Designing a minibinder against a Demequina DUF2218 protein

The starting design is a 72-residue minibinder that rests its first and third helices against a DUF2218 domain-containing protein from an unclassified Demequina. All structures and binding effects here are inferred by computation, and none has been measured.

Target: MTTENPAPALSITGRARTERAARFAKQLASHLGNTLPIVSDGPVHRVEYKGVVGTVTETDTSLELSIIAPAAPLLFGAMRTLERHLVRFGEREGVTVEWDDPATDAAYRSAIAAQAQQQAQEQAPGQAQEHDQH

Starting binder: QSLMEIFQRLYAMYQNQGMSRRRFKRELRRLVRSGEITKKEAEDLAAMMFLMFIDEDEDDEDDEEDDDDDDD

Here is the predicted structure of the unmutated complex.
């Protein structure tokens, strides 16, 4: 046995709860399909990019999401792409995405959003405006 | 410096300072030349930024022209 293992692949699953899964899956496949090759087989839509494999599966009450990626930046980029599009498409219904691994979810959110805010605060113009909009 | 920390810095520059995709690729090449990241790591970061840009493809007119220099 002489093989040295490459770094293990990273993965995560999640879902967007909606009763309009088929509608949003079609919308997602049309939107991403302008840029990425998407293969659809019934309720299952699969996309590959640079070793990332994303699968979106329609159910009666959700879109089920699965991502496998060779590195954390690619995993997080795929998570953000799927989440941002689905939240935008389902905005009137309040659609959100739930990721099934809390540790990966927290790392993802910290990597994408919290760093931008920390840098703005460290430039420190001296005004924290945190309490304005929710 | 880990790969994620480098990504977070570049992502913040993109979000806060309007860094273009072309400048992002220049920064990646500089980091490879200085030895801070490998070429494969730069490819991973570029692929991540491509994923982040998908929304902007709708408007696109985009940036097919990129005649920048290779290096000095």
């Amino acid at each position: 046995m002489t093989t040295e293992n490459p770094a293990p692949a990273l993965s995560i699953t999640g879902r967007a709860r909606t009763e309009r899964a088929a509608r949003f899956a079609k919308q997602l496949a049309s939107h991403l399909g302008n840029t990425l090759p998407i293969v659809s087989d019934g309720p299952v839509h699969r996309v590959e990019y640079k070793g990332v494999v994303g699968t979106v599966t329609e159910t009666d009450t959700s879109l089920e999401l699965s991502i496998i990626a060779p590195a954390a930046p690619l995993l997080f980029g795929a998570m953000r792409t799927l989440e941002r599009h689905l939240v935008r498409f389902g905005e009137r219904e309040g659609v959100t995405v739930e990721w099934d691994d809390p540790a990966t979810d927290a790392a993802y959110r910290s990597a994408i959003a919290a760093q931008a805010q920390q840098q703005a605060q460290e430039q420190a113009p001296g005004q924290a405006q945190e309490h304005d909009q929710h | 410096q880990s790969l994620m920390e480098i990504f977070q810095r570049l992502y913040a520059m993109y979000q806060n300072q309007g860094m273009s995709r072309r400048r992002f690729k220049r920064e990646l090449r500089r980091l490879v030349r200085s030895g801070e990241i490998t070429k494969k790591e730069a490819e991973d970061l570029a692929a991540m930024m491509f994923l982040m840009f998908i929304d902007e493809d709708e408007d696109d007119e985009d940036d097919e022209e990129d005649d920048d220099d290779d290096d000095d």

On the binder's first helix, Leu3 and Met4 touch target Pro73, and Tyr11 hydrogen bonds to target Arg80. On its third helix, Met48 also meets Pro73, Phe50 and Ile54 cover the area around target Leu36, and Leu51 lies against target Tyr49, Gly77 and Ala78. Binder Asp55 pairs with target His85 and Arg88. Every replacement is made in the binder, and each mutant is compared with the baseline, the best design so far.

Q: Does Met48Gln/Leu51Ala undermine what the starting design already does well?

A: Yes, predicted binding is weaker, and the baseline stays. Met48 covers target Pro73, while Leu51 packs against target Tyr49, Gly77 and Ala78 and hydrogen bonds through its backbone to Thr81. The mutant has no reliable pose. Making one side chain polar and shortening the other probably removes hydrophobic packing, though their shares cannot be separated.

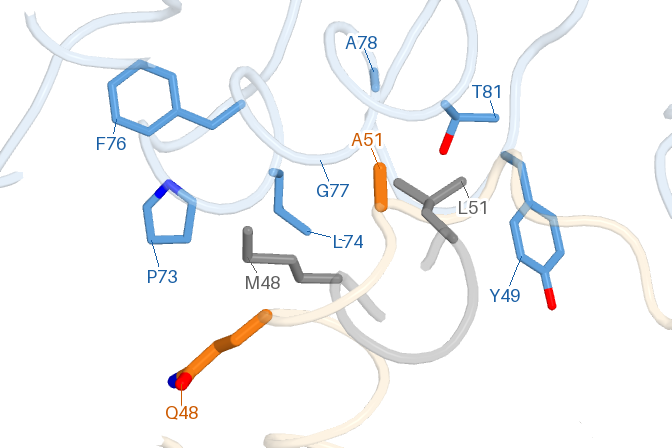
Leu51Ala/Met48Gln near target Tyr49, Pro73 and Gly77, with old side chains gray, new ones orange and target residues blue. Each close-up shows one of several predicted models, with close polar atoms joined by dashes; only those that persist from model to model count as bonds in the text.

Q: Is binding increased, decreased or unchanged by Gln8Asn/Met48Tyr/Phe50Arg/Asp55Ala?

A: Increased, in the prediction, and this becomes the baseline. The binder shifts, and Asn8 meets target Gln115 and Gln118 where Gln8 met Ala111. Tyr48 keeps the contact with target Pro73, extends over Phe76 and Gly77, and hydrogen bonds to Gln115. A broad ring plausibly suits the exposed surface a glycine leaves on a helix. Arg50 still lies along target Tyr49, but gives up Leu36 and hydrogen bonds to the Thr35 backbone.

Ala55 trades the aspartate's polar bonds for close packing on target Arg80, Thr81 and Arg84. Binder Glu56 gains a salt bridge to Arg80, and binder Gln15 and Asn16 reach target Gln119. No single replacement can claim the gain.

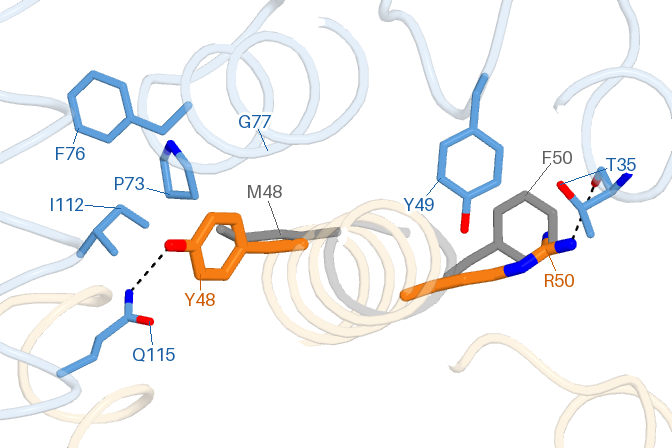
Met48Tyr/Phe50Arg with target Thr35, Tyr49, Pro73, Phe76, Gly77 and Gln115.

Q: Does Met13Gln/Asn16Met favour binding or disfavour it?

A: Neither, by the prediction, so the baseline stays. Position 13 has no lasting target contact either way. Asn16 hydrogen bonds to the target backbone at Gln119 and Glu122, whereas Met16 only packs against Glu122. Those bonds appear dispensable, perhaps because water competes well for them.

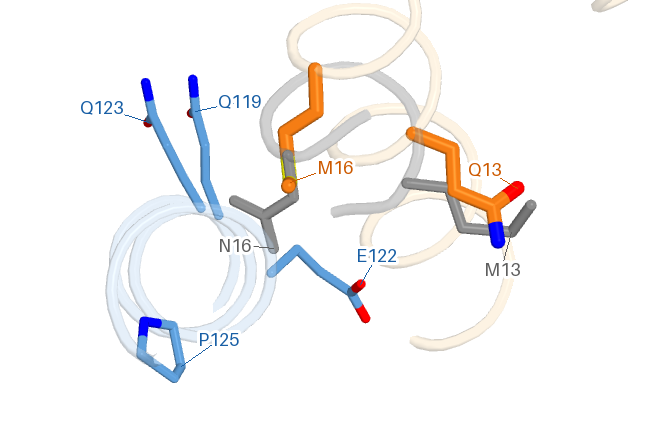
Asn16Met/Met13Gln near target Gln119, Glu122 and Gln123.

Q: Does Met13Arg/Ser34Ala undermine the baseline's hold on the target?

A: No, it is predicted to build on it, and both replacements carry forward. Neither position holds a steady contact with the target before or after, so contacts do not explain the gain. Alanine generally suits a helix better than serine, which might steady the binder's second helix.

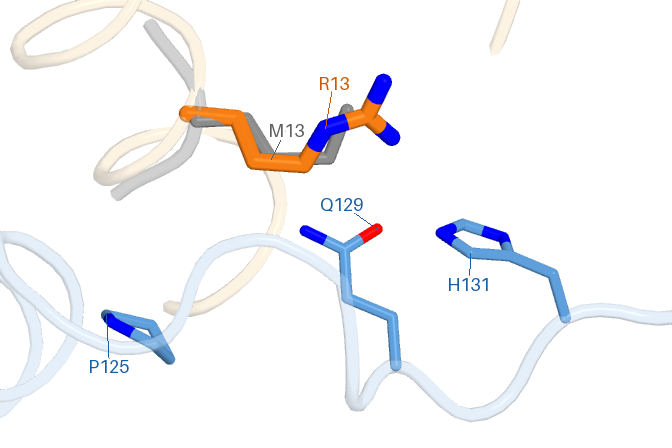
Met13Arg with target Pro125, Gln129 and His131.

Q: How should we classify the effect of Arg13Met/Glu41Asp/Tyr48Met/Asp59Pro on binding?

A: As a predicted decrease, and we keep the baseline. Positions 13 and 41 stay clear of the interface, and Pro59 loses only a glancing touch on target Thr35. The clearest change is at 48, where methionine retains target Pro73 but loses Phe76, Gly77 and the hydrogen bond to Gln115. The missing ring is a likely cause, although the other replacements may contribute.

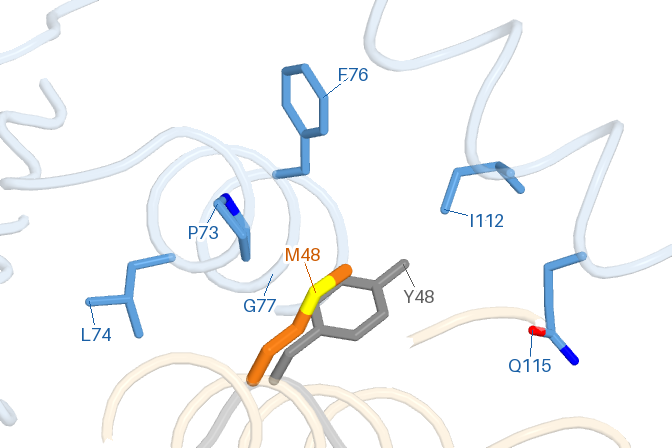
Tyr48Met beside target Pro73, Phe76, Gly77 and Gln115.

Q: Does Leu51Tyr work for binding or against it?

A: Strongly against it, in the model, and the baseline stands. Leu51 fits against target Tyr49 and Gly77, with its backbone bonded to Thr81. With tyrosine, no dependable pose emerges. This lone replacement suggests that the space suits a branched aliphatic side chain and cannot take a long, rigid ring with a polar tip.

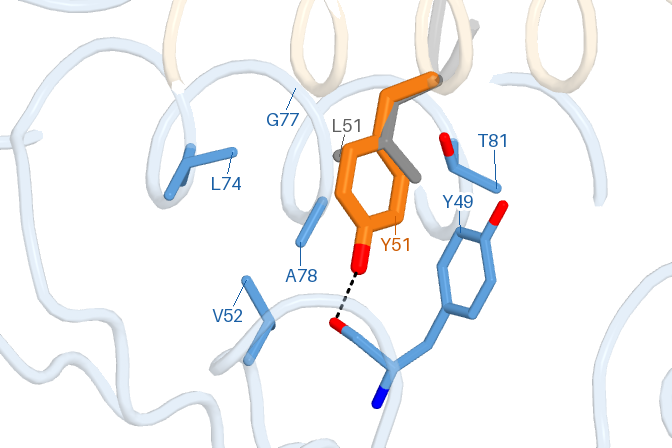
Leu51Tyr among target Tyr49, Leu74, Gly77, Ala78 and Thr81.

Q: Does Arg9Gly/Ala47Leu undermine what the baseline does well?

A: Yes, computed binding falls, and the mutant is set aside. Position 9 only grazes target Gln118 in either form. Leu47 keeps alanine's contacts with target Tyr49 and Lys50 and adds Leu74. Further along the binder's helix, however, Leu51 loses target Tyr49, Ile54 loses its backbone bond to His85, and Ala55 loses Arg84. The extra bulk may prop the helix away, and glycine may also loosen the first helix.

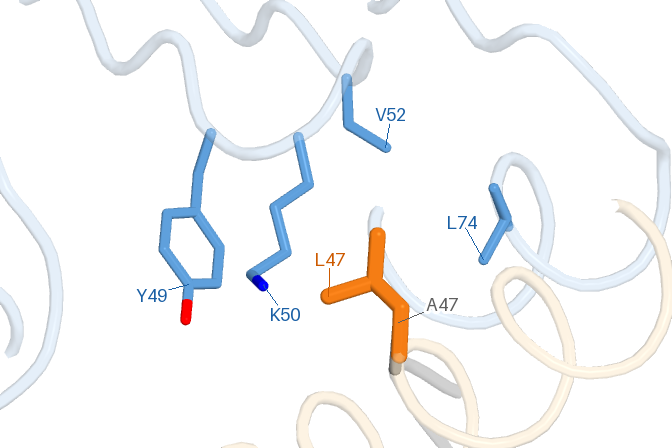
Ala47Leu with target Tyr49, Lys50 and Leu74.

Q: Does Tyr11Phe leave binding increased, decreased or unchanged?

A: Increased, as modelled, giving a new baseline. By now Tyr11 only brushes target Gln115, without its original bond to Arg80. Phe11 has no steady contact in this model, while binder Arg9 settles against target Gln118. Removing a hydroxyl that has no target partner may help, but the contacts say little about why.

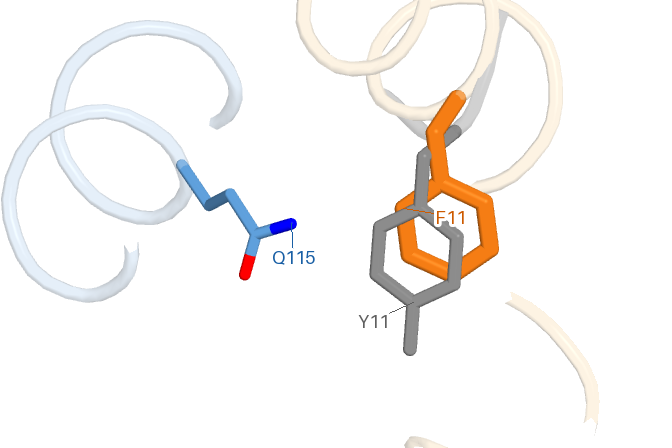
Tyr11Phe near target Gln115.

Q: Is Asp62Glu favourable or unfavourable for binding?

A: Neither, it seems from the prediction, and Asp62 stays. The position lies in the binder's acidic tail and makes no lasting target contact with either side chain. The charge is the same, and the extra length finds no partner.

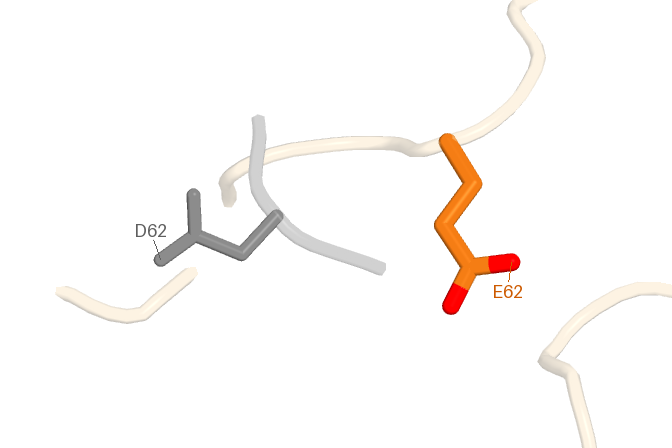
Asp62Glu, with the old binder laid onto the new pose and no target residue close enough to draw.

Q: Does Phe53Leu undermine the baseline's fit to the target?

A: No, it improves predicted binding and is carried forward. Neither side chain steadily touches the target, and binder Ala12 even loses its contact with target Gln119, so the interface offers no explanation. Leucine may sit better within the binder's third helix, between residues that do touch the target.

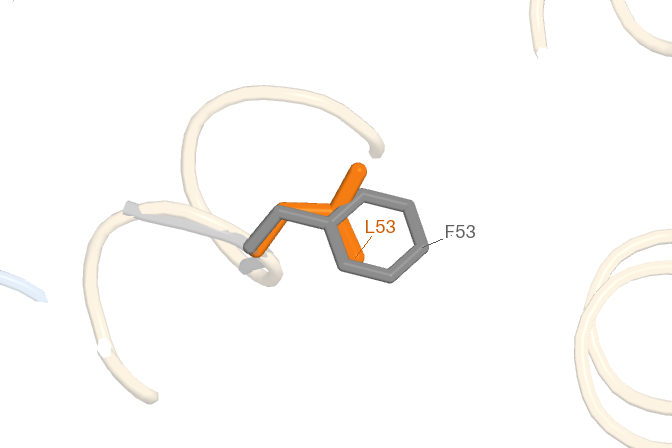
Phe53Leu, with no target residue near enough to show.

Q: Where does Asn8Glu/Arg9Met/Ala55Lys/Asp70Leu leave binding: increased, decreased or unchanged?

A: Sharply decreased, in the prediction, so the baseline remains. Asn8 packs against target Gln115 and Gln118, Arg9 skims Gln118, and Asp70 has no steady partner. Ala55 nestles against target Arg80, Thr81 and Arg84. The mutant finds no convincing pose. A long, positive lysine between two arginines is a natural suspect, though it is not tested alone.

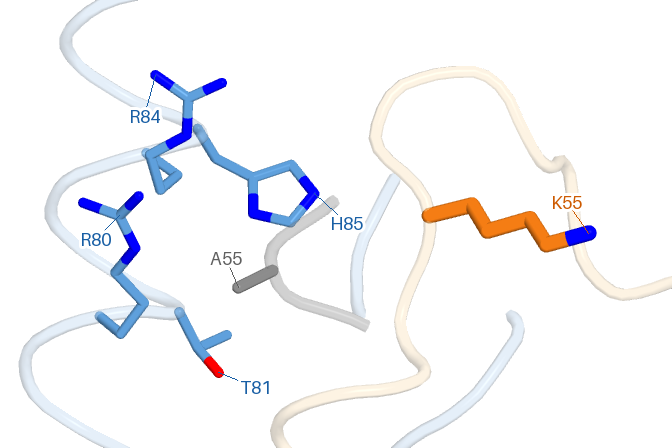
Ala55Lys laid onto the earlier design's pose, with target Arg80, Thr81, Arg84 and His85.

Q: Does Ala47Ile/Ala55Asn favour or disfavour binding?

A: It is predicted to disfavour it heavily, and both alanines stay. Ile47 adds target Leu74 to the alanine's contacts, as leucine did, while Asn55 keeps Arg84 but loses Arg80 and Thr81. Binder Tyr48 also loses target Phe76, Arg50 its bond to Thr35, and Leu51 its contact with Tyr49. Larger side chains at these close approaches probably stop the helix from seating fully.

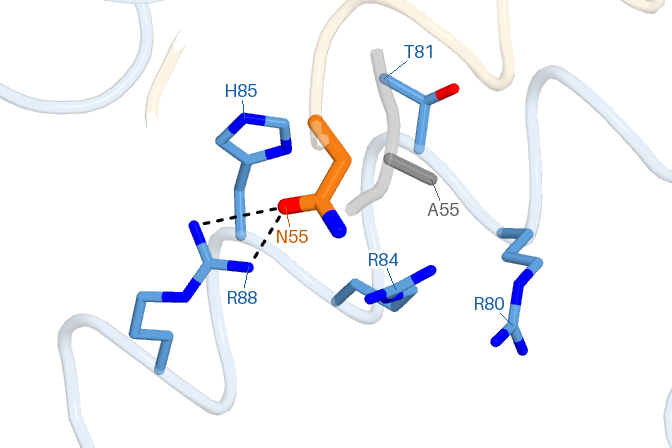
Ala55Asn with target Arg80, Thr81, Arg84 and His85.

Q: Does Ala55Gly/Asp57Gly undermine what the baseline achieves?

A: Yes, severely by the computation, and the baseline is kept. Gly55 makes a backbone hydrogen bond to target His31 but gives up alanine's packing. Gly57 loses the aspartate's hydrogen bonds to target His31 and His85 and its salt bridge to Arg88. Binder Glu56 also parts from target Arg80. Lost charge pairing and a floppier helix end could both contribute.

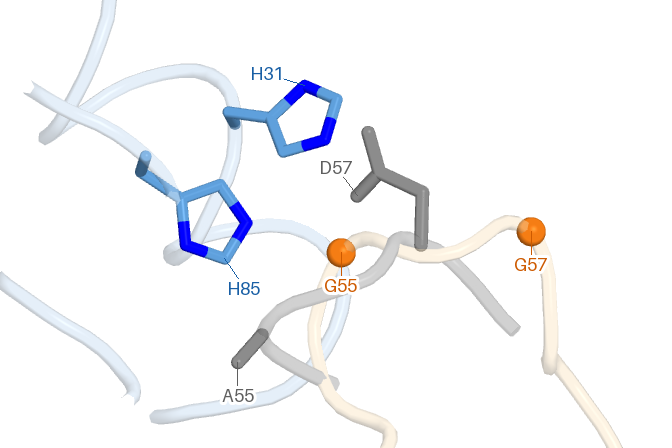
Ala55Gly/Asp57Gly near target His31 and His85, with the old binder laid onto the new pose.

Q: How does Ala46Lys classify, as increasing binding, decreasing it or leaving it unchanged?

A: Predicted binding is essentially unchanged, so Ala46 stays. Although it neighbours the closely packed Ala47, neither alanine nor lysine here makes steady contact with the target. Adjacent residues on a helix point about a hundred degrees apart, which probably gives the lysine room.

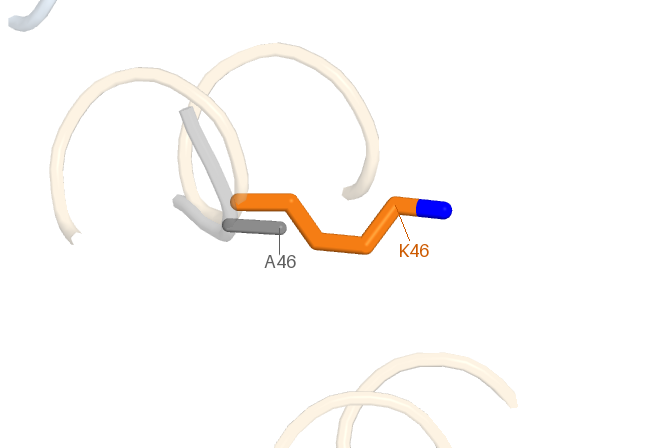
Ala46Lys, with no target residue within drawing range.

Q: Does Tyr48Met/Arg50His/Ala55Asp/Asp59Glu help binding or hinder it?

A: It hinders it greatly in the model, and the baseline holds. Met48 keeps target Pro73 and Gly77 but loses Phe76. His50 keeps target Tyr49 but loses the bond to Thr35, and Glu59 loses a faint touch there. Asp55 exchanges alanine's packing for its original bonds to target His85 and Arg88, while binder Glu56 loses target Arg80. Several starting contacts return, suggesting a slide toward the earlier pose. Regaining one salt bridge does not appear to repay these losses.

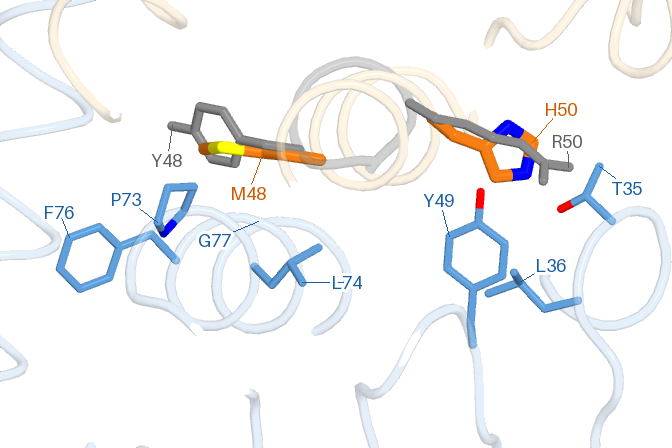
Tyr48Met/Arg50His with target Thr35, Tyr49, Pro73, Phe76 and Gly77.

Q: Does Asp44Gly/Ile54Arg/Ala55Arg/Glu56His undermine the baseline's strengths?

A: Yes, predicted binding drops steeply, and nothing is carried forward. Asp44 only skirts target Ala71 and Leu74, but Ile54 packs on target Leu36, Ala55 fits beside Thr81, and Glu56 forms salt bridges with Arg80 and Arg84. The mutant has no trustworthy pose. Adding arginines and removing an acid beside this positive patch probably brings both repulsion and crowding.

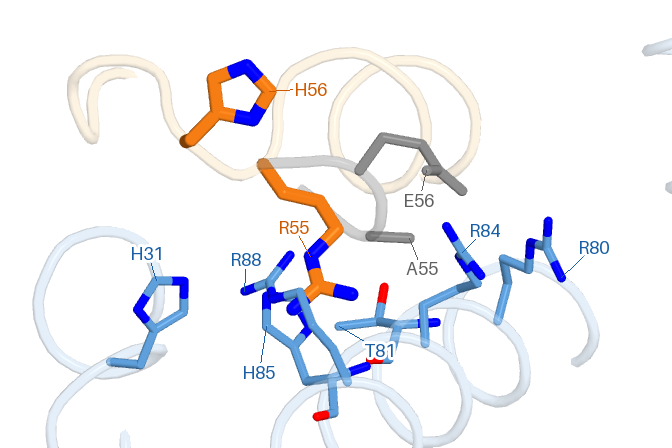
Ala55Arg/Glu56His laid onto the earlier design's pose, with target Arg80, Arg84, His85 and Arg88.

Q: Is binding increased, decreased or unchanged with Phe11Glu/Ile54Val?

A: Greatly decreased, by the prediction, and the baseline stays. In the current baseline, Phe11 rests on target Gln115, and Ile54 packs on target Leu36 with its backbone bonded to His85. No settled pose is found for the mutant. Valine may fall short of Leu36, and glutamate puts a charge where a nonpolar ring lay. Either could be responsible.

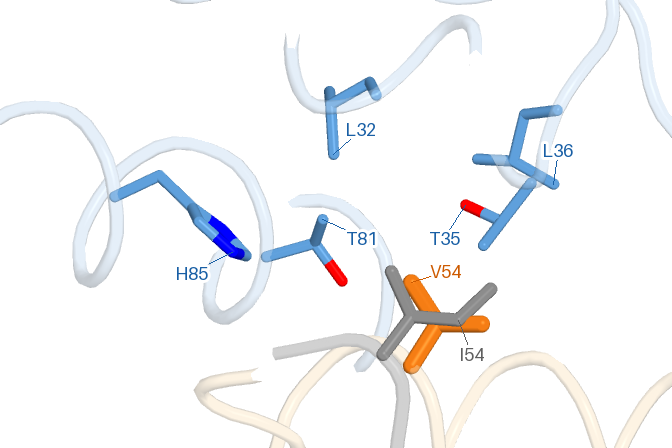
Ile54Val among target Leu32, Thr35, Leu36, Thr81 and His85.

The best design overall is the baseline reached with Phe53Leu, carrying Gln8Asn/Tyr11Phe/Met13Arg/Ser34Ala/Met48Tyr/Phe50Arg/Phe53Leu/Asp55Ala. It is predicted to bind far better than the start, with a confidently modelled interface.

Final binder: QSLMEIFNRLFARYQNQGMSRRRFKRELRRLVRAGEITKKEAEDLAAYMRLMLIAEDEDDEDDEEDDDDDDD

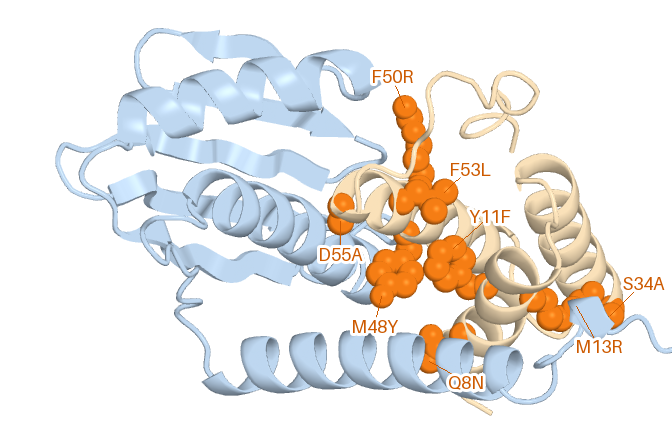
The whole final complex, with the target pale blue, the binder pale orange and side chains that differ from the start as orange spheres.

What does this target want from a binder? The predictions favour a closely seated third helix, with tyrosine at 48 over target Pro73, Phe76 and Gly77, arginine at 50 reaching the Thr35 backbone, leucine at 51 against Tyr49, and isoleucine at 54 on Leu36. They favour alanine at binder positions 47 and 55, followed by acids at 56 and 57 to meet target Arg80, Arg84 and Arg88. The first helix adds support along target Gln115 to Gln123, with asparagine at 8 and phenylalanine at 11.

They discourage tyrosine at binder position 51, extra bulk at 47 or 55, glycines where the third helix ends, and positive charge facing the target's arginines. Most of these preferences come from combined replacements, so the overall pattern is firmer than any one assignment.